# Antibody Fv mutants against a Kribbella pittospori protein

The target was the formyl transferase C-terminal domain-containing protein of Kribbella pittospori.

Target sequence: MLSECLDEAVPRLVAGEAGEDQDPARASEAPFFTEEEKLLDLAVPAAEIRRKAAALNVTSPQAQVRVGDTTHVISRTDPADGGSGGAPGTVLAEHDDGWTIQTADHPLRFTRG

Starting Fv, with heavy chain (HC) and light chain (LC) each numbered sequentially: VH: QVQLQQSGAEVKKPGSSVKVSCKASGGSIDDYFYSWVRQAPGQGLEWMGGILPVFDRKNYAQKFQGRVTITADESTSTAYMELSSLRSEDTAVYYCAQTIPGDQIQLYWGKGTLVTVSS VL: SYVLTQPPSASGTPGQRVAISCSGSNSNIGDYIVHWYQQLPGAAPKLLIYSYNKLFSGVPDRFSGSNSGTSASLAISRLQSEDEADYYCAAVDNTKLVTVFGGGTKVTVL

All structures and binding outcomes described here were computed, and none was measured experimentally.

## LC Asp31 to Arg and LC Asn94 to Tyr

In the starting design, LC Asp31 (CDR-L1) had no stable target contact, and LC Asn94 (CDR-L3) grazed target Ala30. The modelled interface improved, and this mutant became the running best. In a shifted pose, LC Arg31 brushed target Arg26 and LC Tyr94 still only grazed target Ala30. Such light contacts did not explain the gain.

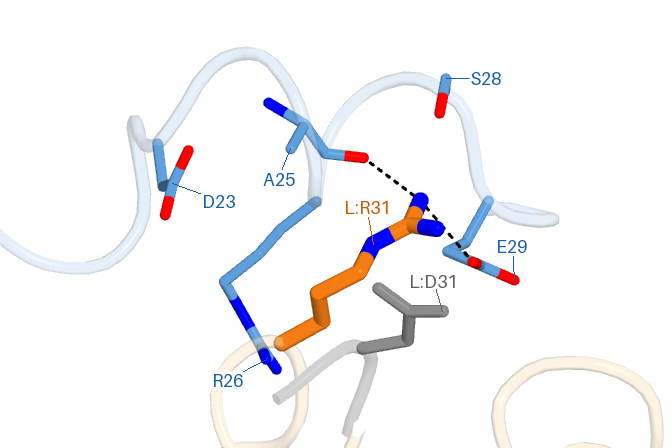
LC Asp31 to Arg near target Arg26 and Glu29, with the old side chain gray, the new one orange and target residues blue. These views use one predicted model apiece and draw its polar contacts as dashes; the text follows the consensus of the predictions, so the two can differ.

## HC Asn59 to Gly and HC Pro101 to Tyr

HC Asn59 (CDR-H2) lightly touched target Phe32, while HC Pro101 (CDR-H3) packed against target Phe33 and Val58. The mutant ranked far lower and was discarded. No reliable pose emerged. Tyrosine may have been too bulky for this hydrophobic site, although glycine could also have loosened CDR-H2.

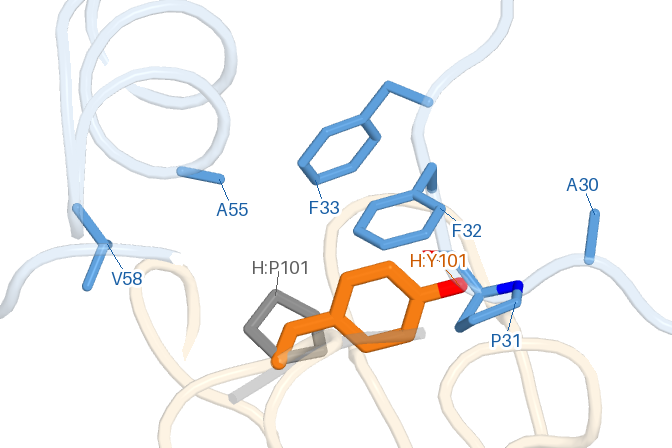
HC Pro101 to Tyr beside target Phe32, Phe33 and Val58.

## HC Leu52 to Tyr and HC Tyr108 to Gly

HC Leu52 (CDR-H2) rested on target Phe33, and HC Tyr108 (CDR-H3) had no lasting target contact. Together the mutations were predicted to weaken binding greatly, and both were dropped. The complex could not be modelled confidently. Crowding at target Phe33 or lost support for CDR-H3 could have been responsible.

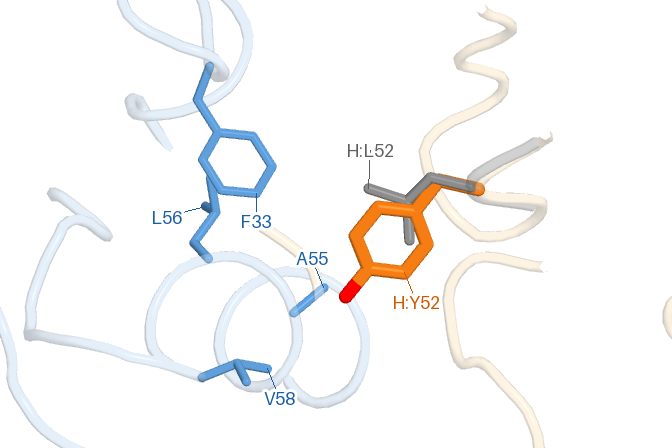
HC Leu52 to Tyr, overlaid on the earlier pose, near target Phe33 and Leu56.

## LC Tyr94 to Lys

LC Tyr94 only skimmed target Ala30. With lysine, the modelled interface deteriorated, so tyrosine stayed. The pose moved, LC Lys94 packed against target Ala30, and HC Phe55 gained contact with target Phe33. These added contacts did not account for the decline, though a flexible, charged side chain may have suited this edge less well than a ring.

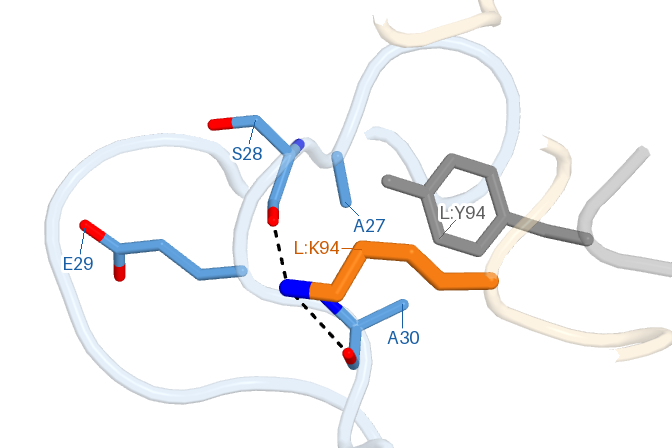
LC Tyr94 to Lys near target Glu29 and Ala30, with the old binder overlaid on the new pose.

## LC Tyr52 to Glu and LC Leu97 to Ile

LC Tyr52 (CDR-L2) brushed target Arg26, and LC Leu97 (CDR-L3) lay against target Phe32. The mutant ranked about level with the running best, which was retained. In an altered pose, LC Glu52 formed a salt bridge with target Arg26, and LC Ile97 preserved the hydrophobic packing. A peripheral ion pair may have barely repaid the cost of displacing water.

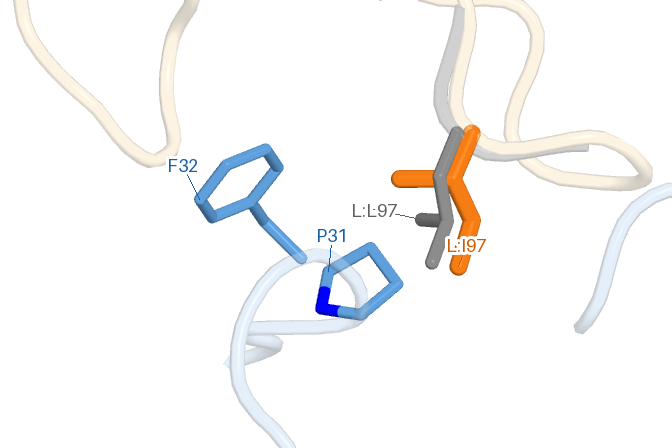
LC Leu97 to Ile beside target Pro31 and Phe32, with the old binder overlaid on the new pose.

## HC Pro101 to Ala

HC Pro101 sat against target Phe33 and Val58. Alanine left predicted binding essentially unchanged and was not adopted. As the pose adjusted, HC Ala101 packed against target Phe32 and Phe33, suggesting that a small nonpolar residue sufficed without proline's ring.

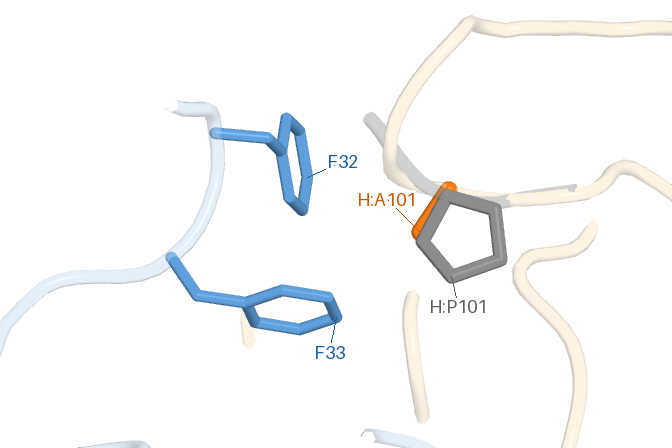
HC Pro101 to Ala beside target Phe32 and Phe33, with the old binder overlaid on the new pose.

## HC Val54 to Ile and HC Arg57 to Ser

Within CDR-H2, HC Val54 contacted target Arg51 and Lys52. HC Arg57 packed against target Phe32, hydrogen-bonded to its backbone and formed a salt bridge with target Glu37. The modelled interface deteriorated sharply, and the pair was rejected. No dependable pose remained. Short, neutral serine probably could not replace arginine's polar bonds, although isoleucine may also have crowded the target helix.

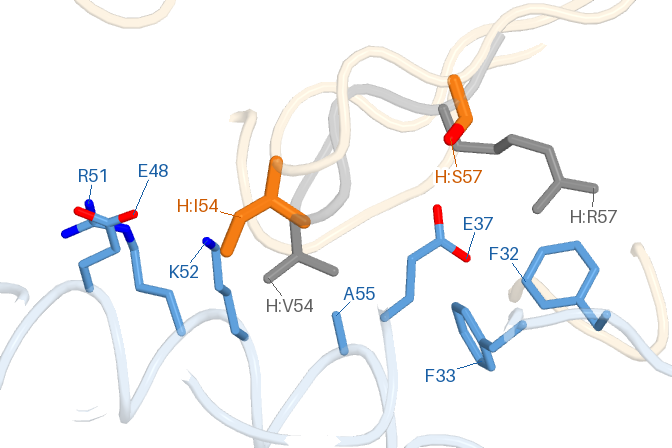
HC Val54 to Ile and HC Arg57 to Ser near target Phe32, Glu37, Arg51 and Lys52.

## HC Pro101 to Ala and LC Tyr52 to Asn

HC Pro101 contacted target Phe33 and Val58, while LC Tyr52 grazed target Arg26. The ranking hardly moved, and the running best stood. After a pose shift, HC Ala101 rested on target Phe32 and LC Asn52 had no persistent contact, implying that LC Tyr52 had contributed little.

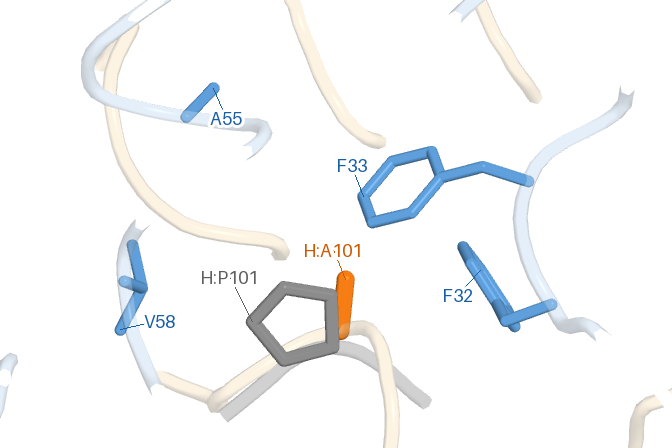
HC Pro101 to Ala near target Phe32, Phe33 and Val58.

## HC Asp31 to Leu

HC Asp31 (CDR-H1) lightly touched target Arg51, Ala54 and Ala55, all helical residues. Leucine was predicted to strengthen binding and entered the running best. The pose shifted, and HC Leu31 packed against target Arg51 while HC Asp30 lost its packing there. The alanines and the arginine's aliphatic stem probably suited a hydrophobic neighbour better than a carboxylate.

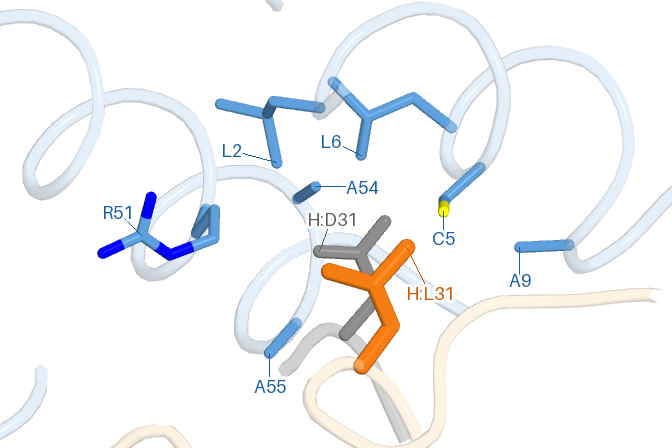
HC Asp31 to Leu near target Arg51, Ala54 and Ala55.

## LC Ile29 to Ser and LC Thr99 to Ile

Neither LC Ile29 (CDR-L1) nor LC Thr99 (CDR-L3) engaged the target consistently. The modelled interface scarcely changed in quality, and neither mutation was kept. HC Arg57 regained packing against target Phe32, but both new residues stayed clear of the target, which likely explained the neutral result.

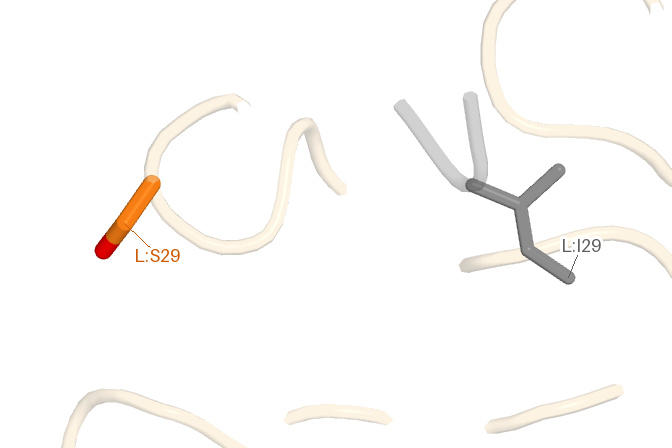
LC Ile29 to Ser, with the old binder overlaid on the new pose and no target residue close enough to draw.

## HC Ser28 to Tyr and LC Tyr50 to Gly

HC Ser28 (CDR-H1) had no stable contact, whereas framework residue LC Tyr50 packed against target Leu13. This mutant ranked about the same and was set aside. In the new pose, HC Tyr28 packed against target Cys5 and Leu6 and hydrogen-bonded to their backbone, while LC Gly50 lost touch with the target. A gain at one site may have offset a loss at the other.

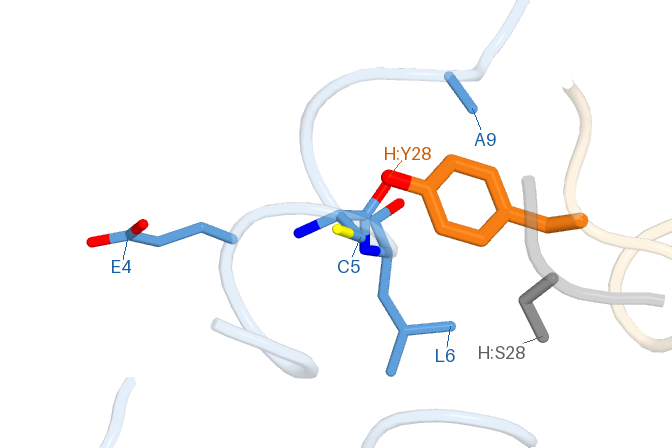
HC Ser28 to Tyr beside target Cys5 and Leu6.

## HC Arg57 to Lys and LC Arg31 to Trp

HC Arg57 bonded to target Glu37 and the target Phe32 backbone, while LC Arg31 now grazed target Ala25 and Glu29. The mutant ranked lower, so both arginines stayed. HC Lys57 kept both polar bonds, and LC Trp31 made no steady contact. The accompanying pose shift added packing elsewhere but separated HC Pro101 from target Val58 and HC Gln104 from target Phe32. Those losses may have mattered, but neither mutation could be singled out.

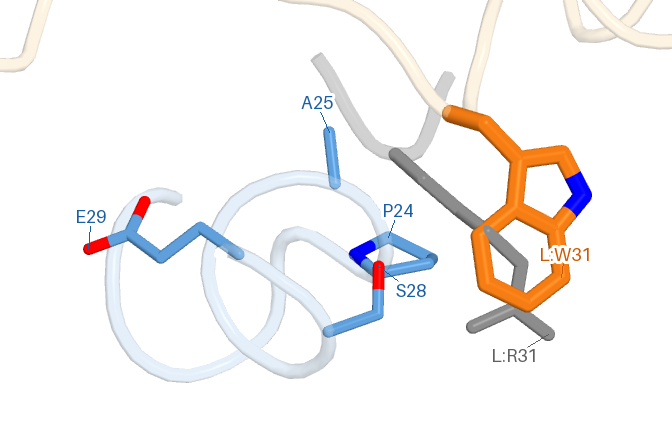
LC Arg31 to Trp near target Ala25 and Glu29.

## HC Pro101 to Met and LC Tyr52 to Lys

HC Pro101 lay against target Phe33 and Val58, and LC Tyr52 skimmed target Asp23 and Ala25. Predicted binding weakened markedly, and the mutant was discarded. HC Met101 only brushed target Phe32 and Phe33, while LC Lys52 grazed target Asp21. The displaced Fv gained peripheral contacts but lost central packing of HC Phe33, Leu52 and Ile100 against target Phe32, Phe33 and Val58, respectively. As with tyrosine, excess bulk at HC position 101 was a plausible but unisolated cause.

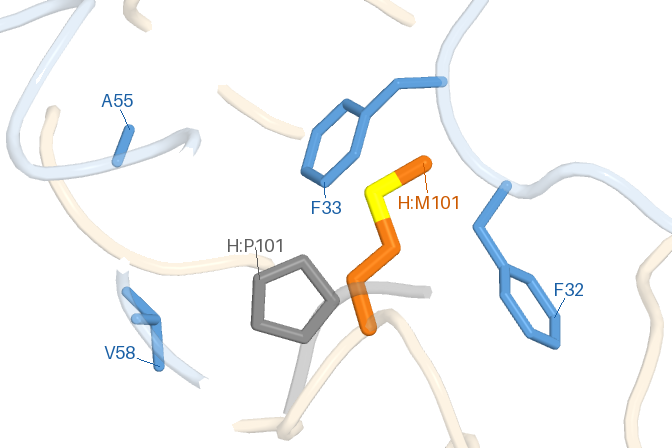
HC Pro101 to Met near target Phe32, Phe33 and Val58.

## HC Pro101 to Ala and LC Tyr32 to Phe

HC Pro101 packed against target Phe33 and Val58, and LC Tyr32 (CDR-L1) brushed target Ala25 and Glu29. The mutant ranked higher and became the running best. HC Ala101 still contacted target Phe33, while LC Phe32 had no stable contact. The adjusted pose may have helped by bringing HC Asp30 back against target Arg51 and LC Tyr94 onto target Pro31. Alanine alone had been neutral on an earlier background, so neither mutation could take sole credit.

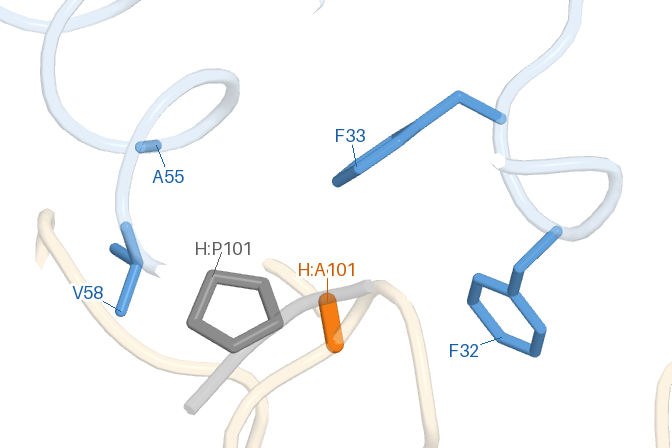
HC Pro101 to Ala near target Phe33 and Val58.

## LC Leu97 to Arg and LC Val98 to Leu

In CDR-L3, LC Leu97 rested on target Phe32, and LC Val98 had no lasting contact. The modelled interface deteriorated, and the running best was retained. In a shifted pose, LC Arg97 kept the packing and hydrogen-bonded to the target Pro31 backbone, while LC Leu98 stayed out of contact. Partly burying a charge where leucine and isoleucine had fitted may have outweighed the new bond.

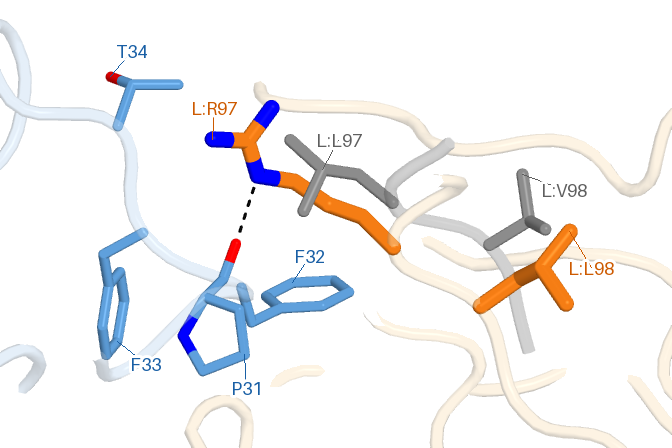
LC Leu97 to Arg and LC Val98 to Leu near target Pro31 and Phe32.

## Final design and target preferences

The overall best design carried HC Asp31 to Leu, HC Pro101 to Ala, LC Asp31 to Arg, LC Tyr32 to Phe and LC Asn94 to Tyr. It ranked far higher than the start, with a confidently predicted interface.

Final sequence: VH: QVQLQQSGAEVKKPGSSVKVSCKASGGSIDLYFYSWVRQAPGQGLEWMGGILPVFDRKNYAQKFQGRVTITADESTSTAYMELSSLRSEDTAVYYCAQTIAGDQIQLYWGKGTLVTVSS VL: SYVLTQPPSASGTPGQRVAISCSGSNSNIGRFIVHWYQQLPGAAPKLLIYSYNKLFSGVPDRFSGSNSGTSASLAISRLQSEDEADYYCAAVDYTKLVTVFGGGTKVTVL

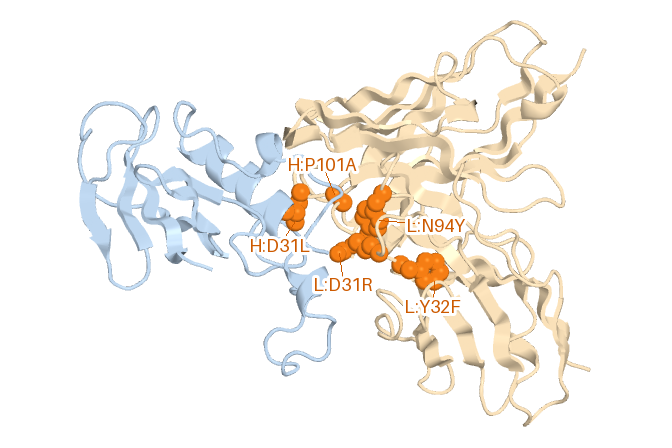
The final complex, with the target pale blue, the binder pale orange and side chains differing from the start as orange spheres.

The predictions favored close, largely nonpolar packing around the target loop bearing Phe32 and Phe33. HC Phe33, Asn59 and Gln104 and LC Val92 and Leu97 surrounded target Phe32. The models preferred a small residue at HC position 101 against target Phe33, an aliphatic one at LC position 97, and tyrosine over lysine at LC position 94, beside target Pro31.

On the target's helices, the predictions favored hydrophobic HC Leu31 against target Ala54, alongside HC Val54 and Phe55 covering target Arg51, Lys52 and Leu56. Complementary charges paired HC Asp30 with target Arg51, and HC Arg57 with target Glu37, the arginine also bonding to the target Phe32 backbone. HC Ile100 covered target Leu13, Val58 and Thr59, with LC Tyr50 also on target Leu13.

Although drawn from paired mutations, the predictions argued against bulk at HC positions 52 and 101, a short neutral residue at HC position 57 and a positive charge at LC position 97. Added peripheral contacts did not reliably improve predicted binding.